Designing a minibinder against a DUF4279 domain-containing protein from Cytophagales

Target sequence: MKTGTLLNYVAYFQEWADNDPELTFFMFGSVELGLEAPRSHPDFNYPFAWLEQPTIISDSTGNHNFNEVFQSGISVLFDAPQDDHDAQIRAYDSALSILYRLQSKLHKDTKDGSIICEVTGIKKEAVSQLWLDSHYGFRMEFMATFNLSTVYKR

Starting binder: KKVFFDPFGIYGELFKELGFSREFILKNMGDFNEIFEKFFEKAKSASLEDRDDFTDKFEDKFEELMRKMAENPGKYTMEDFYNEMMEFLQ

Predicted starting complex, target first:
């Protein structure tokens, strides 16, 4: 089992969410435990970010520098009434704005390569009413290659 | 404290390897989350090099104590595991 790579990956996004001025809740996990278990959490609130469990693709090229590609997605969701389209549009716009801040951070962190080597495959899609809740937002999927040189220092 | 960390997403394969039931992990979800919250809080304040070293030590300790619990049923409990992990994370 890979030591520390998943935990460091989660920590990166948790730190971003903690520093974001609008997000009130961050969760990491699978759909099975995602929105139902955290919603019973006493501190659950909107807007929240949900980082999915990733698919991790290891570099198979045979060079001695190993990179892990994290194929995953992160969603930002705001509450809005089911029959209030103006509120829903504002929820979509606000979620997208938060994800643009994340995209800007990802881009910044790829410039020096110390944290992230590459981010590709960024796509954003509107999402709503997961688990029949009245919430609206966006999901950003991505493929992020993290710099493992600092992880494999032993 | 406004986070949730799914222990199956982090250690699902370890739990399966050691033979812990899904019901046992769900029953103790709160304790696992407190351990992860403490870990991520400390990891967040560290440099990348210190974070990687701290993370490696956390994973070694977590697996060591989970395995101890699997190998000592009824004698080394979830409460013992929680207390030792929180002491490690002080």
């Amino acid at each position: 089992m890979k030591t520390g790579t998943l935990l460091n990956y989660v920590a990166y996004f948790q730190e971003w969410a903690d520093n974001d001025p609008e997000l009130t809740f961050f969760m990491f996990g699978s759909v099975e435990l995602g929105l139902e278990a955290p919603r019973s959490h006493p501190d659950f609130n909107y807007p929240f970010a949900w980082l999915e469990q990733p698919t991790i693709i290891s570099d198979s090229t045979g060079n001695h520098n190993f990179n892990e590609v994290f194929q995953s997605g992160i969603s930002v969701l705001f509450d809005a009434p089911q029959d209030d389209h103006d509120a829903q549009i504002r929820a979509y716009d606000s979620a997208l704005s938060i994800l643009y801040r994340l995209q800007s951070k990802l881009h910044k962190d790829t410039k020096d390569g110390s944290i992230i080597c590459e981010v590709t495959g960024i796509k954003k899609e509107a999402v709503s009413q997961l688990w029949l809740d009245s919430h609206y937002g966006f999901r950003m999927e991505f493929m992020a290659t993290f710099n493992l040189s600092t992880v494999y220092k032993r | 404290k406004k986070v949730f960390f799914d222990p199956f997403g982090i250690y699902g394969e370890l739990f399966k390897e050691l033979g812990f039931s899904r019901e046992f992990i769900l029953k103790n979800m709160g304790d696992f989350n407190e351990i992860f919250e403490k870990f991520f809080e400390k990891a967040k304040s560290a440099s990348l090099e210190d974070r990687d070293d701290f993370t490696d030590k956390f994973e070694d300790k977590f697996e060591e104590l989970m395995r101890k619990m699997a190998e000592n049923p009824g004698k080394y409990t979830m409460e013992d595991f929680y207390n030792e992990m929180m002491e490690f994370l002080q």

All structures and outcomes here are model predictions, not experimental measurements.

Problem: The starting binder, our first parent, receives K2→H/F40→W/D52→L/E59→A. K2 touches target F25 and D43, F40 rests on target L7, V10 and A11, D52 hydrogen-bonds to target N8 and T150, and E59 to the target G4 backbone. Is the variant predicted to bind more strongly or more weakly?

Solution: More weakly, and the model cannot place it confidently. Lost hydrogen bonds or crowding by tryptophan could be responsible, but the substitutions cannot be separated.

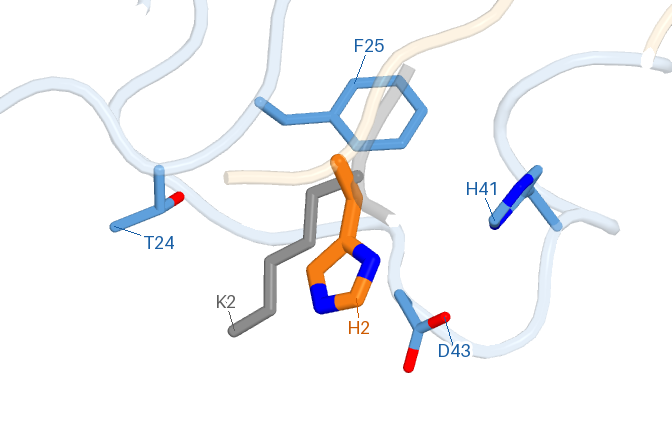
K2→H near target F25, H41 and D43, with old side chains gray, new ones orange and target residues blue. Only one of the repeated predictions is pictured each time, with dashes for its possible hydrogen bonds; some don't hold up in repeat predictions, and the text doesn't count them.

Problem: Next is V3→L/R51→D/D52→R. V3 only grazes target Q14 and F26, R51 forms a salt bridge with target E15, and D52 bonds to target N8 and T150. Going by predicted binding, would I regret ordering it?

Solution: Not really; it is about unchanged, and the parent stays. L3 packs against target Q14 and F26, while the swapped charges hardly reach the target. A gain and a loss may cancel.

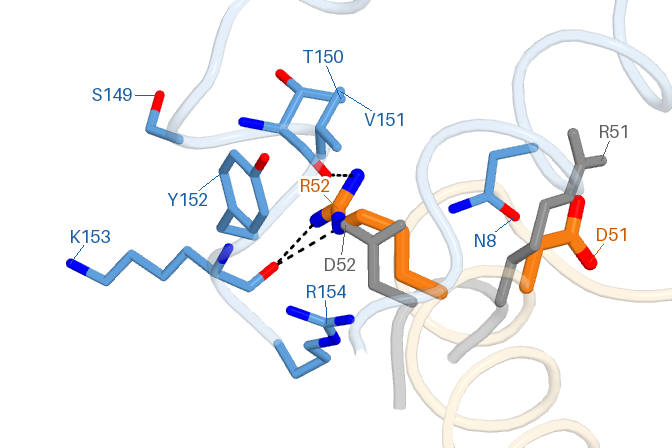
R51→D/D52→R near target N8, T150 and V151.

Problem: In K2→Y/G9→D/F40→L, K2 lies against target F25 and D43, G9 skims target L6, F28 and Q53, and F40 covers target L7, V10 and A11. Is this variant expected to stick better?

Solution: No, predicted binding is far worse, with no reliable placement. Aspartate may sit badly beside hydrophobic target residues, and leucine may cover less than the ring it replaces.

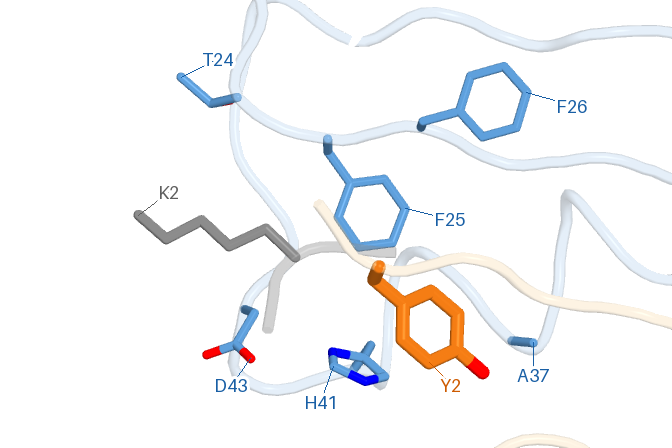
K2→Y near target F25, F26 and D43.

Problem: F4→L changes a strand residue that pairs with the backbone of target F26 and F28 and packs on target F25, M27 and P38. Does the model favor the variant or the parent?

Solution: The parent. The variant is predicted to bind more weakly, and its position is uncertain. Leucine is still hydrophobic, so this site probably needs the breadth of an aromatic ring.

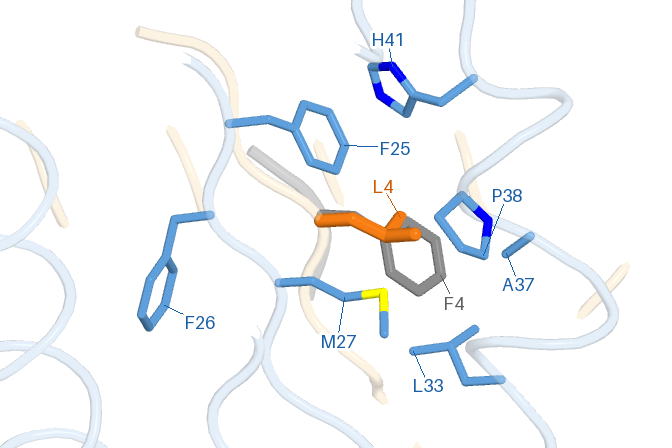
F4→L among target F25, M27 and P38.

Problem: V3→M replaces a strand residue that just brushes target Q14, F25, F26 and H41. Would the binding prediction make me regret ordering it?

Solution: No, predicted binding improves, and this becomes the parent. M3 packs on target Q14 and F26, which binder F5 stops touching, and binder K1 gains hydrogen bonds to target D18. The longer side chain probably fills space valine cannot reach, as leucine seems to.

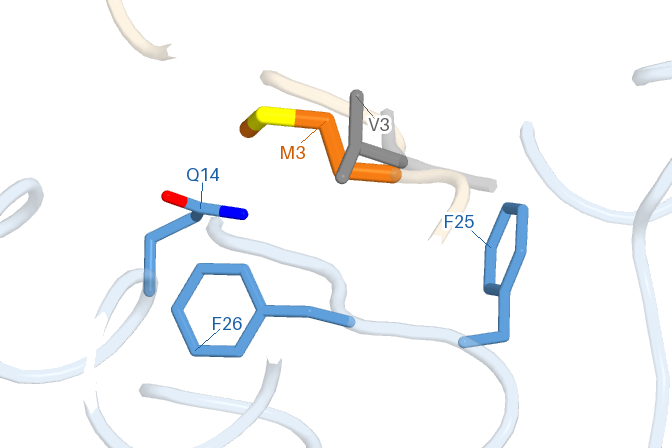
V3→M beside target Q14, F25 and F26.

Problem: E59→D shortens a helix residue that now hydrogen-bonds to target T3 and G4 and packs on both and on target L7. Does it improve predicted binding?

Solution: No, it stays roughly level, and the parent is kept. D59 only grazes target L7, so glutamate's contacts apparently add little while an acid remains here.

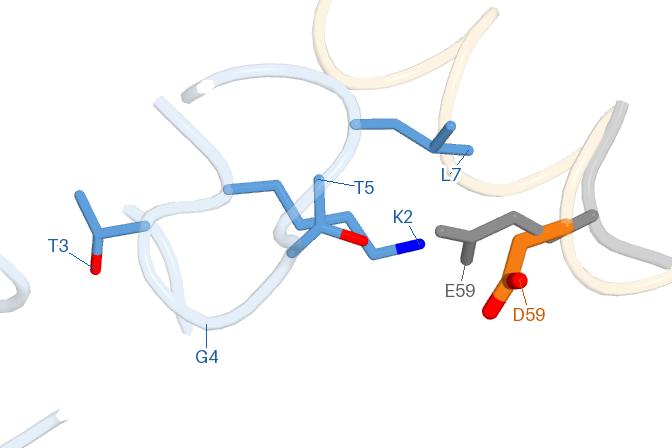
E59→D near target T3, G4 and L7.

Problem: Consider M3→V/F4→K/K44→N/E59→D. M3 touches target Q14 and F26, F4 touches target F25, L33, A37 and P38, K44 forms a salt bridge with target D18, and E59 bonds to target T3 and G4. Is predicted binding stronger or weaker?

Solution: Weaker, and the binder shifts. V3 moves to target A17, D18 and T24, K4 loses the backbone pairing with target F28, and N44 meets target A11 and E15 without the salt bridge. Reverting M3 and removing the ring are likely costs, given the single substitutions at those positions.

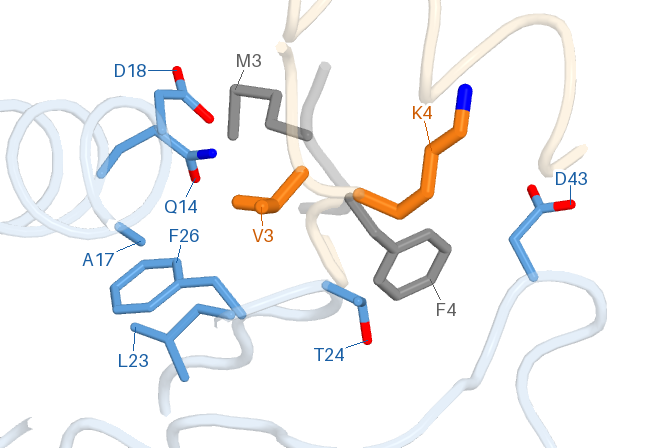
F4→K/M3→V near target Q14, D18, F26 and D43, with the old binder laid onto the new pose.

Problem: In G9→A/D52→N/E59→D, the G9 backbone bonds to target Q53, D52 to target N8, and E59 to target T3 and G4. Is this an order to regret, as far as predicted binding goes?

Solution: Not really; it matches the parent, which stays. A9 adds packing on target F28 and Q53, N52 trades its hydrogen bond for contact with target V151, and D59 still bonds to target T3. These modest changes may balance out.

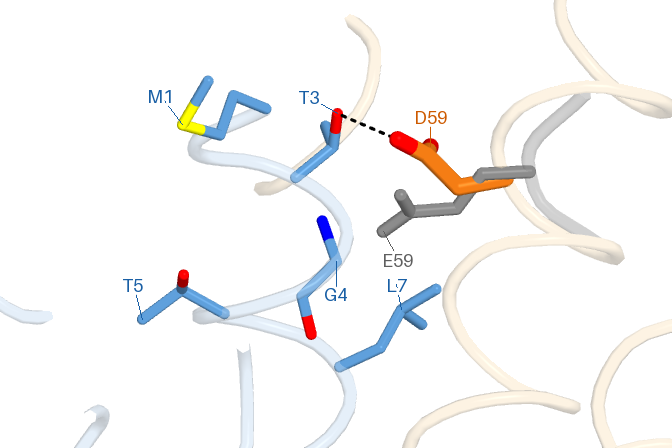
E59→D beside target T3, G4 and L7.

Problem: Now take K2→R/F40→Y/L48→E/F58→P. K2 touches target F25, H41 and D43, F40 target V10 and A11, L48 target I115, and F58 target L7. Should the modelled binder hold on better?

Solution: No, it is predicted to do far worse, and no dependable complex emerges. Proline can break a helix, and the substitutions at 40 and 48 bring polar groups to hydrophobic contacts. Any of these could contribute.

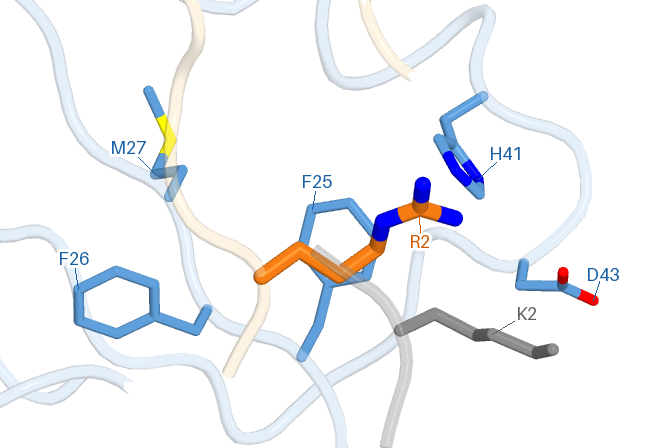
K2→R near target F25, H41 and D43, with the variant laid onto the parent's pose.

Problem: In K2→P/F4→W/G9→A/N33→Q, K2 and F4 flank target F25 and pair with the target strand, G9 bonds to target Q53, and N33 makes no lasting contact. Which is the stronger predicted binder, variant or parent?

Solution: The variant, which becomes the parent. P2 keeps its backbone bond to target F26, W4 spans target F25, M27, A37 and P38, A9 packs on target F28 and Q53, and Q33 stays clear of the target. The larger ring and proline's rigidity may help, but neither is tested alone.

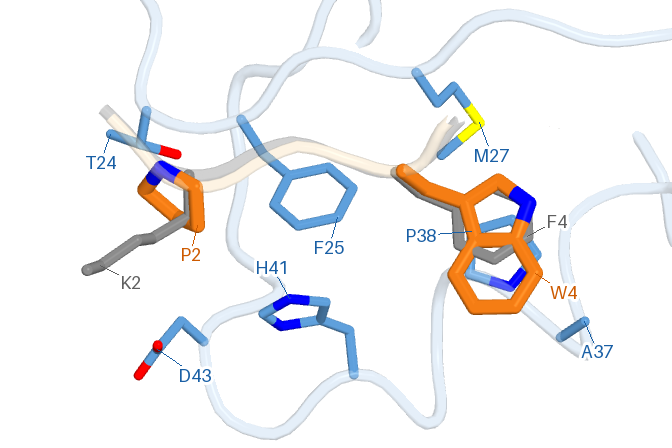
F4→W/K2→P near target F25, M27, P38 and D43.

Problem: Next comes K1→N/D6→E/Y11→K/K44→P. K1 bonds to the backbone of target A17, D18, D20 and L23, and D6 to that of target F28 and S30. Y11 touches target T3, and K44 pairs with target D18. Judging by predicted binding, would I be sorry to order it?

Solution: Probably; it is far worse, and the model finds no trustworthy arrangement. Asparagine may be too short to replace lysine's bonds, glutamate may overshoot target S30, and proline removes a salt bridge while threatening a helix.

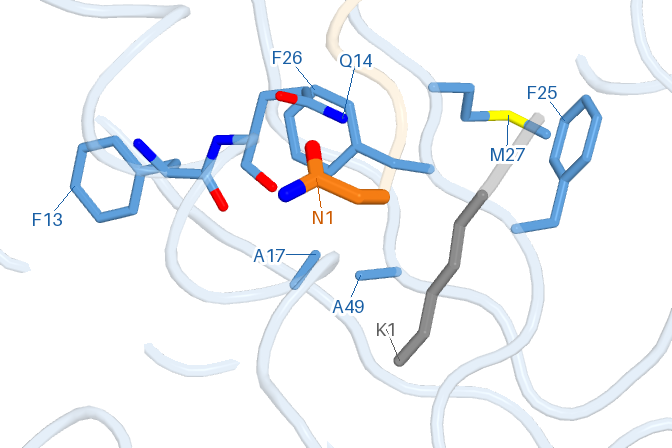
K1→N near target Q14, A17 and F26, with the variant laid onto the parent's pose.

Problem: In Y11→R/F39→A/E59→L, Y11 rests on target T3, F39 on target L7, and E59 bonds to target T3 and G4. Is tighter binding predicted?

Solution: No, much weaker binding is. R11 scarcely reaches target T3, A39 loses contact, and L59 touches target T3 without hydrogen bonds. Binder F5 also leaves target L7, suggesting that the hydrophobic cluster around that residue loosens.

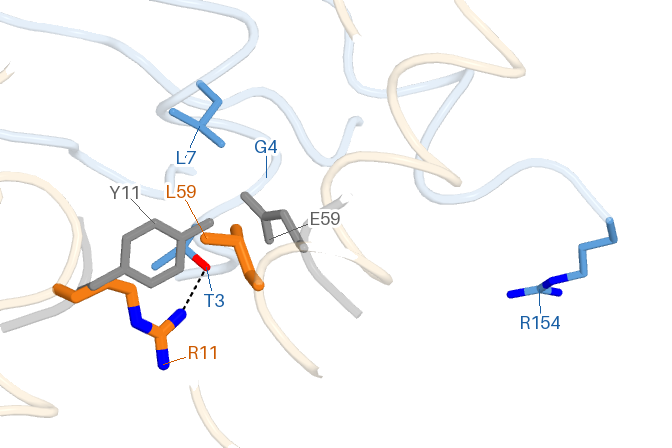
E59→L/Y11→R near target T3, G4 and L7.

Problem: I10→V trims a helix residue that packs on target T3, L6 and L7. Is the result a stronger or a weaker predicted binder?

Solution: Neither; it is about equivalent, and the parent stays. V10 loses target T3 but keeps both leucines, which are probably the contacts that matter.

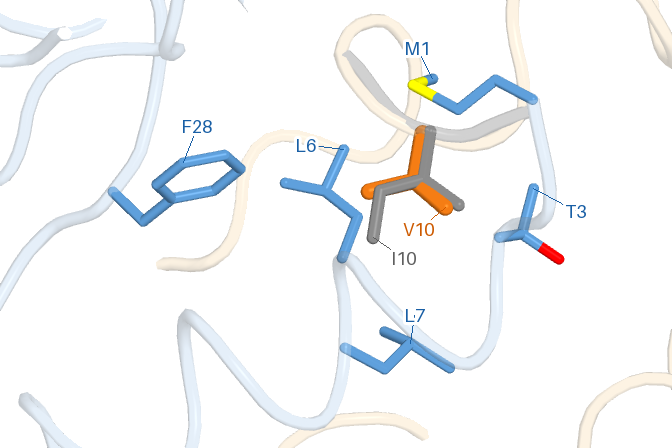
I10→V beside target T3, L6 and L7.

Problem: In F39→D/F40→L/E59→Q, the phenylalanines cover target L7, V10 and A11, and E59 bonds to target T3 and G4. Would predicted binding give me cause to regret this one?

Solution: Probably; it gets far worse. D39 hardly meets target L7, L40 retains only target A11, and Q59 touches target T3 without bonding. Stripping the rings from this hydrophobic patch and placing a charge beside it is a plausible cause.

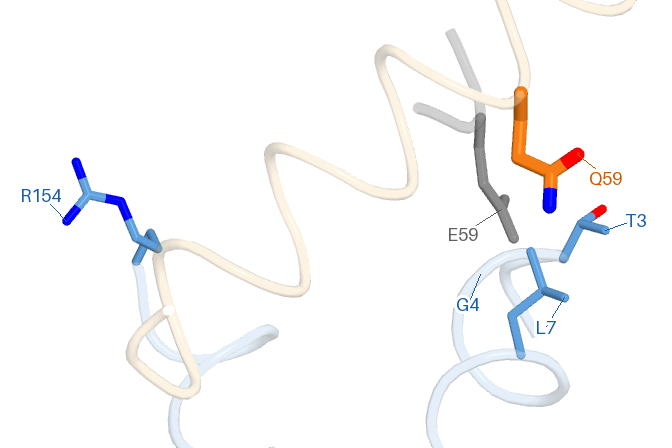
E59→Q near target T3, G4 and L7.

Problem: In I10→V/L26→F/A43→H, I10 touches target T3, L6 and L7, while binder L26 and A43 have no steady hold on the target. Does the model expect this variant to stick better?

Solution: Yes, predicted binding improves, making it the parent. Binder F26 reaches target L33, and H43 hydrogen-bonds to target N8 and packs on target A11. Since I10→V alone is neutral, the gain probably comes from one or both of these longer reaches.

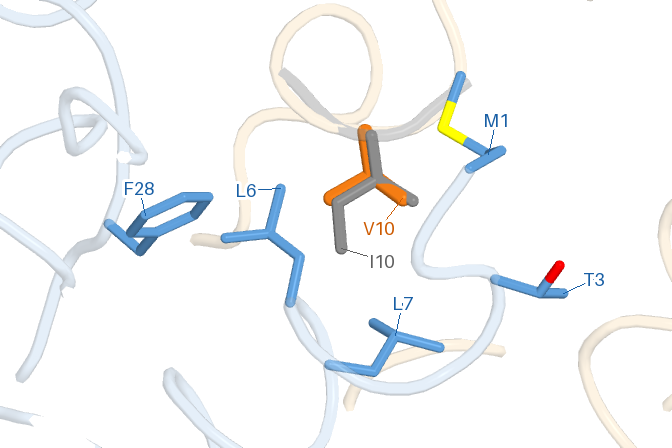
I10→V near target L6, L7 and F28.

Problem: Consider K1→W/P2→W/M3→F/D53→R. K1 bonds to the target backbone around D18, P2 touches target F25 and D43, M3 touches target Q14 and F26, and D53 has no steady contact. Is predicted binding stronger or weaker than the parent's?

Solution: Far weaker. W1 packs broadly but, of lysine's hydrogen bonds, keeps only the one to target L23. W2 and F3 retain their predecessors' partners, and R53 stays clear of the target. The lost bonds may matter, though contacts alone do not clearly explain so large a drop.

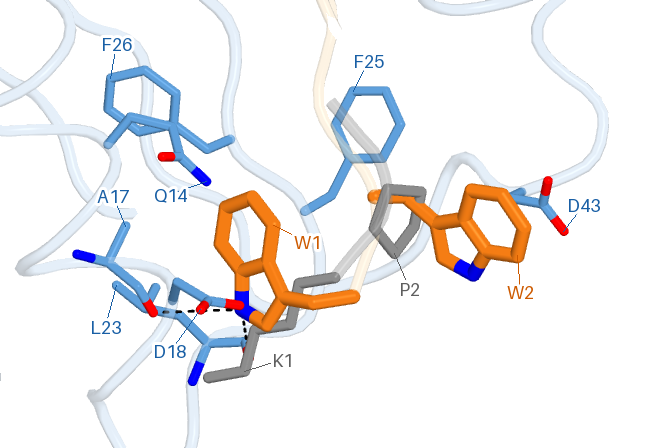
K1→W/P2→W near target A17, D18, L23 and F25.

Problem: In P2→L/W4→K/E37→H, P2 touches target F25 and D43, W4 covers target F25, M27, A37 and P38, and E37 grazes target H41. On predicted binding, is this an order I would regret?

Solution: Probably; it is far worse. L2 keeps proline's partners and H37 makes no steady contact. K4 gains a salt bridge to target E36 and a hydrogen bond to target S40 but leaves target M27, A37 and P38. The polar gains apparently cannot replace the ring, consistent with the earlier losses when position 4 is leucine or lysine.

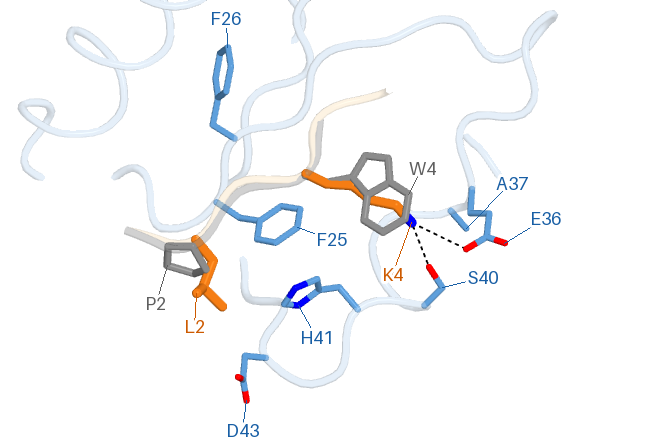
W4→K/P2→L near target F25, E36, S40 and D43.

The best design carries K2→P/V3→M/F4→W/G9→A/I10→V/L26→F/N33→Q/A43→H. It has a confidently modelled interface and is predicted to bind far better than the start.

Final binder: KPMWFDPFAVYGELFKELGFSREFIFKNMGDFQEIFEKFFEKHKSASLEDRDDFTDKFEDKFEELMRKMAENPGKYTMEDFYNEMMEFLQ

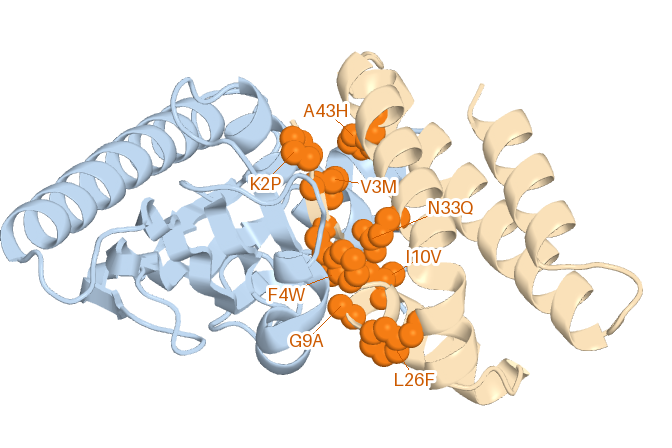
The final complex, with the target pale blue, the binder pale orange and side chains that differ from the start as orange spheres.

The predictions favor a binder whose first residues pair with the backbone of target F26 and F28. Along that stretch, they favor lysine at binder position 1 for the target backbone around D18, a longer hydrophobic side chain such as methionine at 3, and a broad aromatic ring at 4. Proline fits at 2, and binder D6 bonds to target S30.

Against target L6, L7, V10 and A11, the favored surface is hydrophobic: binder F5, F39, F40 and F58, with isoleucine or valine at 10. Binder F26 on target L33, H43 on target N8 and the K44 salt bridge to target D18 extend the interface. Binder positions 51 and 52 seem more tolerant, and either acid serves at 59.

The predictions argue against leucine or lysine at binder position 4. They also disfavor variants that replace F39, F40 or K1 or put proline into the contacting helices, although those substitutions appear only in combinations, so their individual costs remain uncertain.